Client: The target is a methyltransferase type 11 domain-containing protein from Alphaproteobacteria, and the starting design is a 68-residue minibinder.

Target: MFTRLSQSLFEASIRSAYTRRFREKGAQAEGVFWASRLSQQARFEQVLQDMKSEQGTDRFSLADIGCGYGALFDYIRRTEAWRGIDYSGVDINKEMISYCQREHAQHKHRFTTGRKPDRAVDFAVFVGTFNLCHTDDYALWQDYILRQLALSWARVRTAMVLNITSQAEPLINNNIFYVQPEAFAERLAEAFGPTATCPTRFVQQDVTYVIAKEAK

Starting design: MDVAAMTEKEFRSELNRYLDKALKAHIKFFPNHGLDYTKEDRREFYKDAYEVLDRAFEEWQEIKKEKK

Where does the binder sit?

Consultant: Its two helices lie along the target's N-terminal helix and reach the nearby loops around target His134 and Asn175. Every structure and binding verdict here comes from computation, not experiment. Mutations always refer to the binder, and each candidate is built on and compared with the incumbent, the best design so far.

Client: Does p.Phe29His + p.Ile63Phe leave affinity intact?

Consultant: No, predicted affinity drops, so the starting design stays. At binder position 29, histidine keeps phenylalanine's contacts with target Ala17, Leu132 and His134 but loses target Phe33 and Asn175. Binder Ile63 only grazes target Met1, its replacement finds no lasting partner, and binder Glu59 loses its contact with that methionine. Either mutation could be responsible.

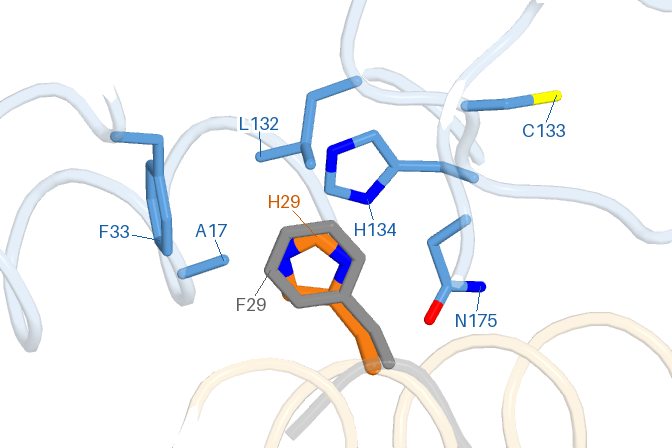
The site of p.Phe29His, with the old side chain gray, the new one orange, and target residues including Ala17, Phe33, Leu132 and His134 blue. Each close-up shows one of several predicted models, with close polar atoms joined by dashes; the discussion ignores those that don't recur across predictions.

Client: Is it correct to say that p.His26Ser + p.Phe29Tyr outperforms the incumbent?

Consultant: No, it is predicted to underperform badly and is dropped. In the incumbent, binder His26 hydrogen-bonds to target Ser13 and Ser16, which a short serine may be unable to reach. However, the candidate cannot be placed reliably on the target, so its contacts are unknown and neither mutation can be singled out.

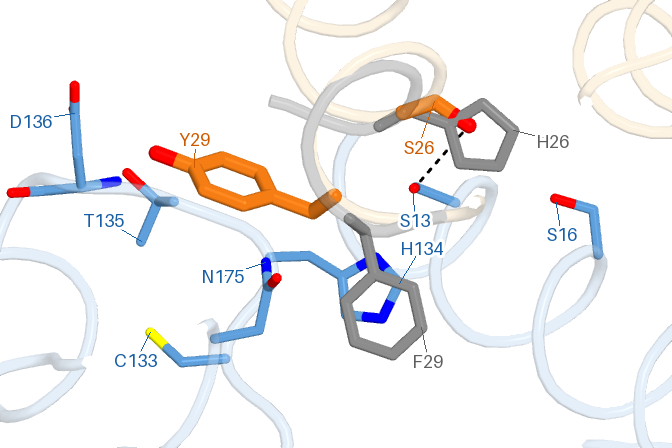
A close-up of p.His26Ser + p.Phe29Tyr with target Ser13, Ser16, His134 and Asn175.

Client: Which direction does binding move with p.Phe29Pro + p.Phe30Leu?

Consultant: Sharply downward in the prediction, so the incumbent stands. Both original rings rest on target Ala17, and binder Phe30 also meets target Arg20. No trustworthy arrangement emerges for the candidate. Proline may distort the first helix, though losing both rings could also matter.

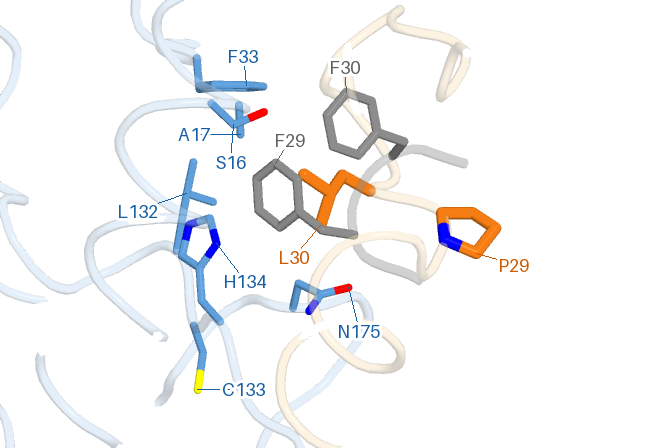
The p.Phe29Pro + p.Phe30Leu variant laid onto the earlier design's pose, near target Ala17, Phe33, Leu132 and His134.

Client: Should p.Glu44Met go into the affinity-maturation round?

Consultant: Yes, it is predicted to boost binding and is carried forward. Binder Glu44, in the second helix, only brushes target Ser16 and Arg23, whereas methionine settles against target Ser16 and Thr19. A flexible, uncharged side chain probably covers this patch better than a carboxylate, which is costly to shield from water.

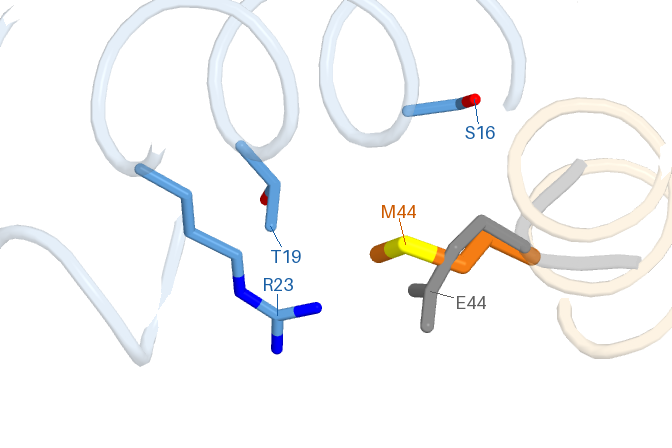
A view of p.Glu44Met beside target Ser16, Thr19 and Arg23.

Client: What is the impact of p.Phe29Val + p.Phe30Met on binding strength?

Consultant: Computed strength is essentially unaffected, and neither mutation is kept. Binder Val29 touches just target Phe33 and Leu132, while binder Met30 preserves the packing on target Ala17 and Arg20. Elsewhere, binder Ala25 gains target Thr135, and binder Asp41 and Met44 lose contacts with target Ser16. Neither ring seems indispensable.

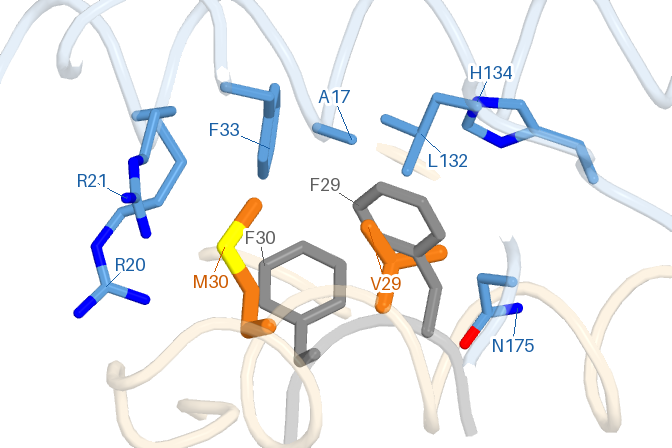
The pair p.Phe29Val + p.Phe30Met among target Ala17, Arg20, Phe33 and Leu132.

Client: Does affinity stay intact with p.Phe30Ile?

Consultant: No, modelled affinity falls, so binder Phe30 remains. Isoleucine still meets target Ala17 but misses target Arg20, and binder His33 loses its hydrogen bond to the backbone of target Asn174. Phenylalanine and methionine both reach the arginine, which suggests that this position needs length as well as hydrophobicity.

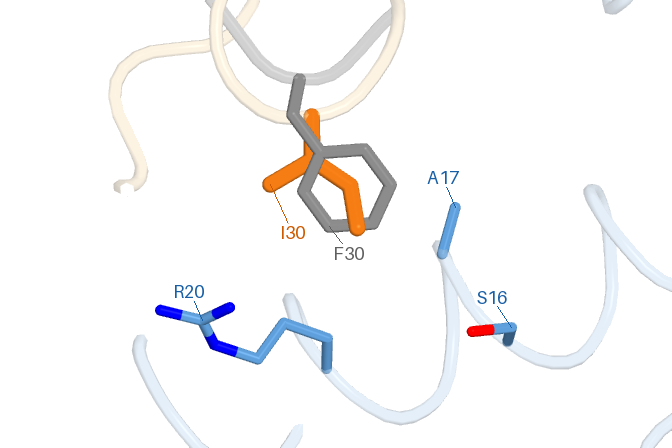
A close-up of p.Phe30Ile with target Ser16, Ala17 and Arg20.

Client: Is it fair to say that p.Val3Met + p.Phe29Tyr beats the incumbent?

Consultant: No, its predicted binding is weaker, and it is set aside. In the binder's opening loop, Met3 adds target Met1 to the existing contact with target Phe2. Binder Tyr29 loses target Leu132, however, and binder Asn32 and His33 lose contacts with target Asn174. The added hydroxyl may fit poorly against these loops, but its effect is not isolated.

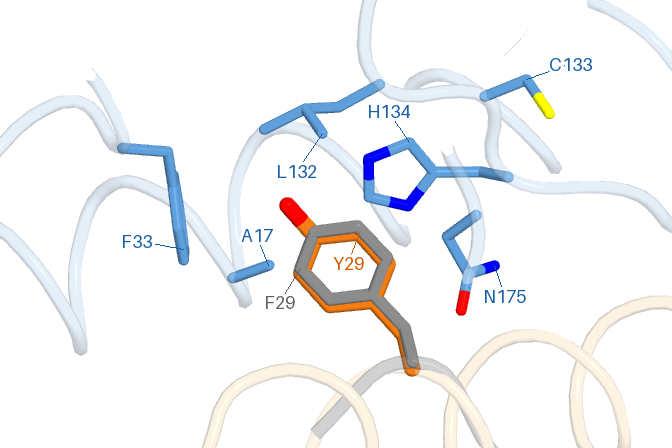
The site of p.Phe29Tyr, with target Ala17, Phe33, Leu132, His134 and Asn175.

Client: Which way does binding move with p.Asp41Glu + p.Val52Ala?

Consultant: It stays about flat in the prediction, leaving the incumbent in place. In the second helix, binder Glu41 reproduces aspartate's salt bridge to target Arg20 and backbone hydrogen bond to target Ser16. Binder Ala52 gives up valine's packing on target Ser8 and Leu9, with no evident net cost in this pairing.

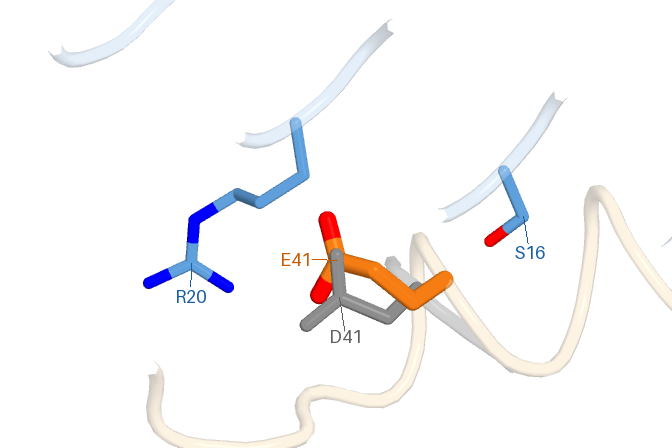
A view of p.Asp41Glu with target Ser16 and Arg20.

Client: Does p.His33Met + p.Tyr46Met belong in the maturation round?

Consultant: Yes, it is expected to strengthen binding, and both mutations join the incumbent. Binder His33 makes hydrogen bonds with target Arg21 and Asn174. Methionine gives these up, keeps target Phe33, and adds packing on target Leu132 and Asn175. Binder position 46 has no persistent target contact before or after. Nonpolar packing by binder Met33 is thus a plausible explanation, though an indirect contribution from the other mutation remains possible.

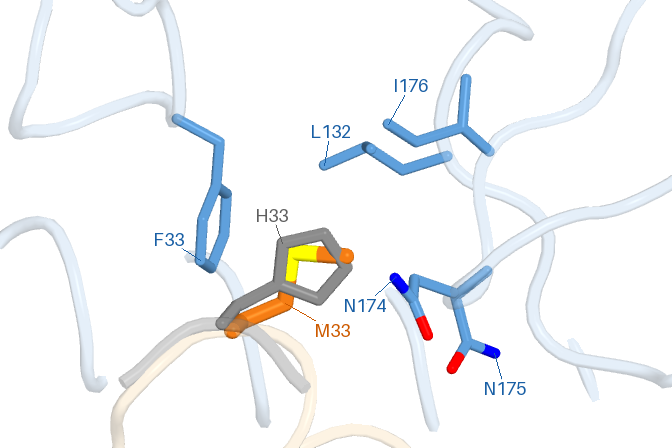
A close-up of p.His33Met among target Phe33, Leu132, Asn174 and Asn175.

Client: Identify the impact of p.Ala25Asp + p.Val52Ile on binding strength.

Consultant: Predicted strength increases, making this the new incumbent. Binder Ile52 lies on target Ser8 and Leu9 as valine does, perhaps filling the space more fully. In the first helix, binder Ala25 hardly reaches target His134, and its replacement puts a negative charge near target Asp136. That looks unfavorable, but binder Lys21 gains a salt bridge to the same target residue. The credit cannot be divided between the mutations.

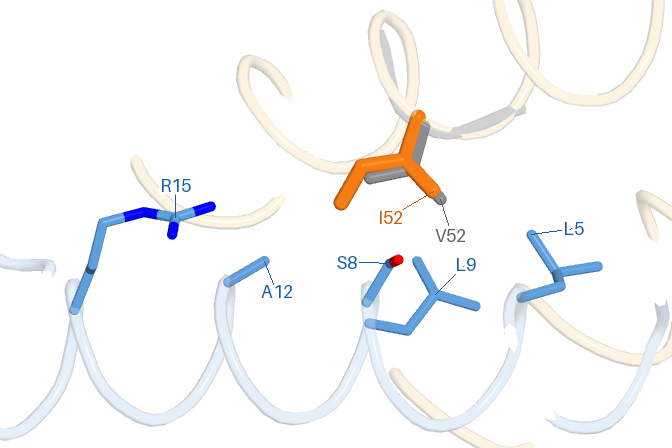
The site of p.Val52Ile, with target Leu5, Ser8, Leu9 and Ala12.

Client: Does p.Asn32Arg leave affinity intact?

Consultant: No, computed affinity drops steeply, so asparagine stays. Near the end of the first helix, binder Asn32 rests against target Asn174 and hydrogen-bonds to target Asn175. Arginine instead bonds to the former's backbone and leans on the latter, while binder Met33 loses target Asn175 and binder His26 loses its bond to target Ser16. The long, charged side chain may unsettle its neighbors, though the contacts don't fully explain so large a fall.

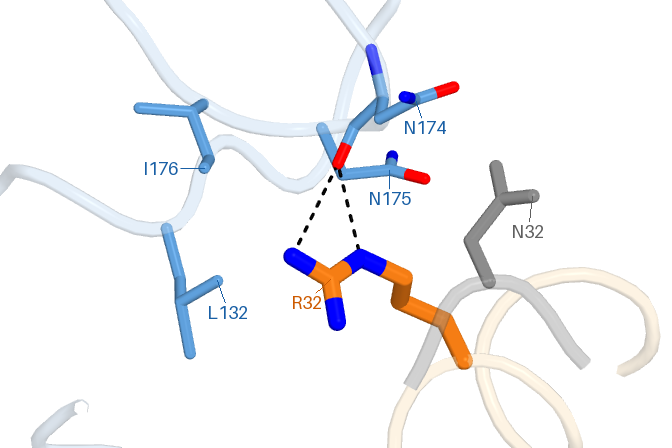
A view of p.Asn32Arg beside target Leu132, Asn174, Asn175 and Ile176.

Client: Is it correct that p.Leu19Glu + p.Phe30Leu outperforms the incumbent?

Consultant: No, it underperforms in the prediction and is not kept. In the first helix, binder Leu19 skims target Leu9, and glutamate there holds no contact. Binder Leu30 keeps target Ala17 but misses target Arg20, as isoleucine does. That fits a need for reach, although the new charge may also contribute.

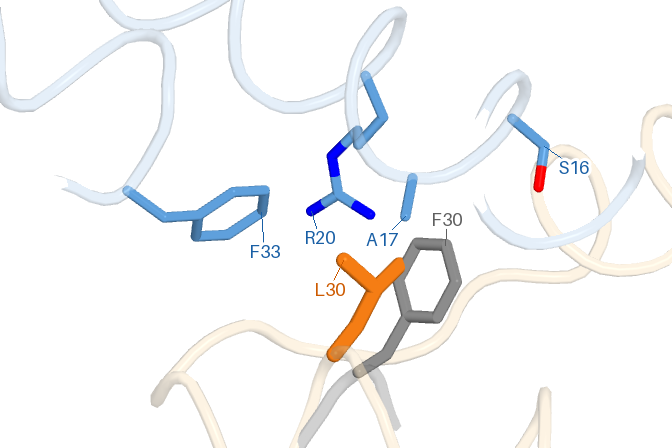
A close-up of p.Phe30Leu with target Ser16, Ala17, Arg20 and Phe33.

Client: In which direction does p.Leu19Arg + p.Glu40Lys take binding?

Consultant: Downward, as modelled, so both are discarded. Binder Arg19 remains marginal against target Leu9. In the second helix, binder Lys40 replaces a negative charge with a positive one near target Arg23, so repulsion is a possible cause. The hydrogen bond from binder His26 to target Ser16 also disappears.

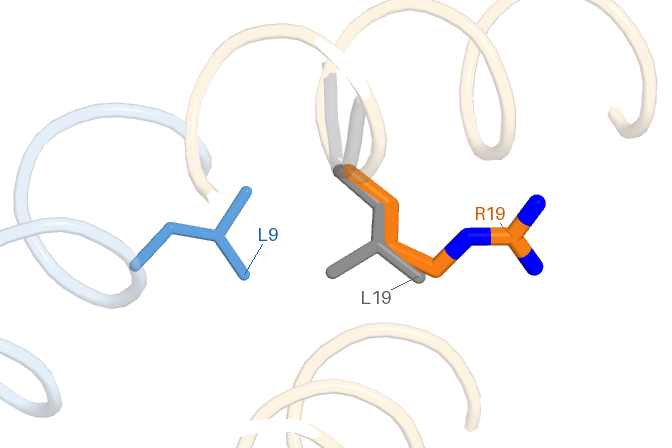
The site of p.Leu19Arg beside target Leu9.

Client: Should p.Tyr18Asp + p.Asp25Pro go forward for maturation?

Consultant: No, it is predicted to undermine binding. Binder Tyr18 covers target Phe2 and Leu5, whereas aspartate reaches only the leucine and brings charge to a greasy patch. Binder Pro25 touches target Thr135 and removes the like-charge pairing with target Asp136, but may strain the helix. Binder Lys28 takes over the salt bridge from binder Lys21, and binder His26 and Asp41 lose their bonds to target Ser16. Either mutation could account for the decline.

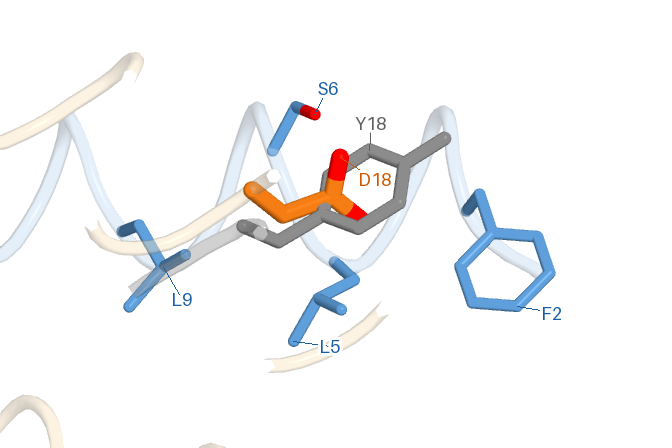
A view of p.Tyr18Asp with target Phe2, Leu5, Ser6 and Leu9.

Client: How does p.Phe11Ile + p.Phe29Val affect binding strength?

Consultant: Predicted strength is about the same, and the incumbent stays. In the first helix, binder Ile11 retains the ring's contacts with target Met1 and Phe2. Binder Val29 keeps only target Leu132 and His134, but binder Asn32 gains target Leu132 and binder Met33 gains target Ala17. Those shifts may offset the lost packing.

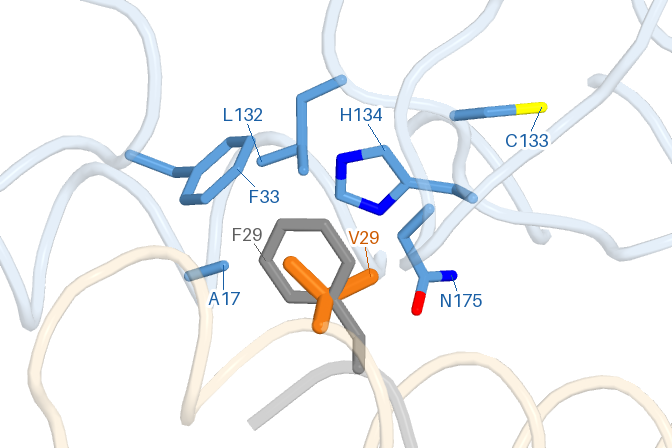
A close-up of p.Phe29Val among target Ala17, Phe33, Leu132 and His134.

Client: Is affinity left intact by p.Phe29Val + p.Leu35Phe?

Consultant: Predicted affinity actually increases, and both mutations are kept. Binder Val29 again sits on target Leu132 and His134. In the loop between the binder's helices, Leu35 touches target Phe33, whereas phenylalanine lies across target Arg20, Arg21, Glu24 and Lys25. The carbon stems of those charged residues can offer a ring a broad surface. Since the other valine candidates come out level, binder Phe35 may supply the gain, but it is never tested alone.

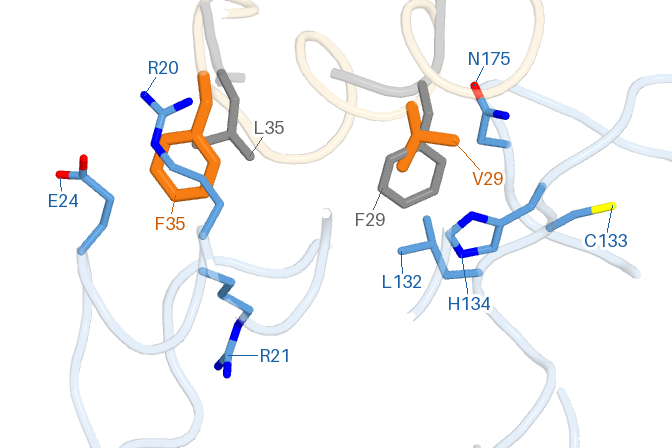
The pair p.Phe29Val + p.Leu35Phe with target Arg20, Arg21, Glu24, Leu132 and His134.

Client: Which design is best overall?

Consultant: That last candidate, which is predicted to bind far better than the start. It carries p.Ala25Asp + p.Phe29Val + p.His33Met + p.Leu35Phe + p.Glu44Met + p.Tyr46Met + p.Val52Ile.

Final design: MDVAAMTEKEFRSELNRYLDKALKDHIKVFPNMGFDYTKEDRRMFMKDAYEILDRAFEEWQEIKKEKK

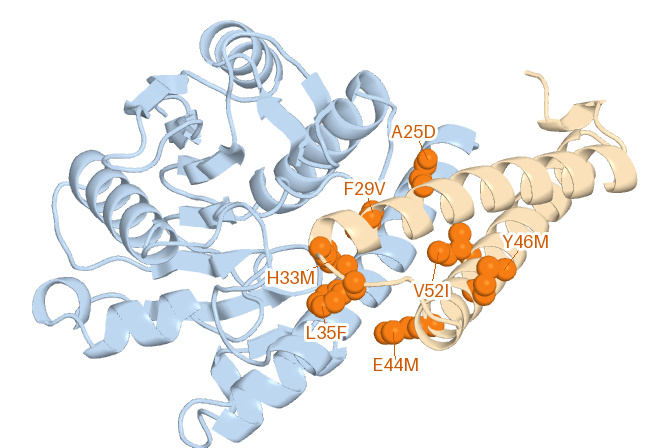
The whole final complex, with the target pale blue, the binder pale orange, and side chains that differ from the start as orange spheres.

Client: What does this target want from a binder?

Consultant: The predictions favor nonpolar cover along its N-terminal helix. That means phenylalanine or isoleucine at binder position 11 and tyrosine at 18 around target Phe2, binder Ile52 on target Leu9, binder Phe45 on target Ala12, and binder Met44 on target Ser16 and Thr19. Only the last is an improvement shown by a lone mutation.

Around the binder's turn, they favor valine or phenylalanine at 29, a side chain at 30 that reaches target Arg20, such as phenylalanine or methionine, asparagine at 32, methionine at 33 and phenylalanine at 35. The best design also retains polar links from binder His26 to target Ser13 and Ser16, and from binder Asp41, Asp48 and Glu59 to target Arg20, Arg15 and Arg4, respectively.

The predictions argue most directly against binder Arg32 and Ile30. With less certainty, because these changes come in pairs, they also disfavor proline in the binder's first helix, serine at 26, histidine or tyrosine at 29, leucine at 30, charge at 18 or 19, and lysine at 40 facing target Arg23.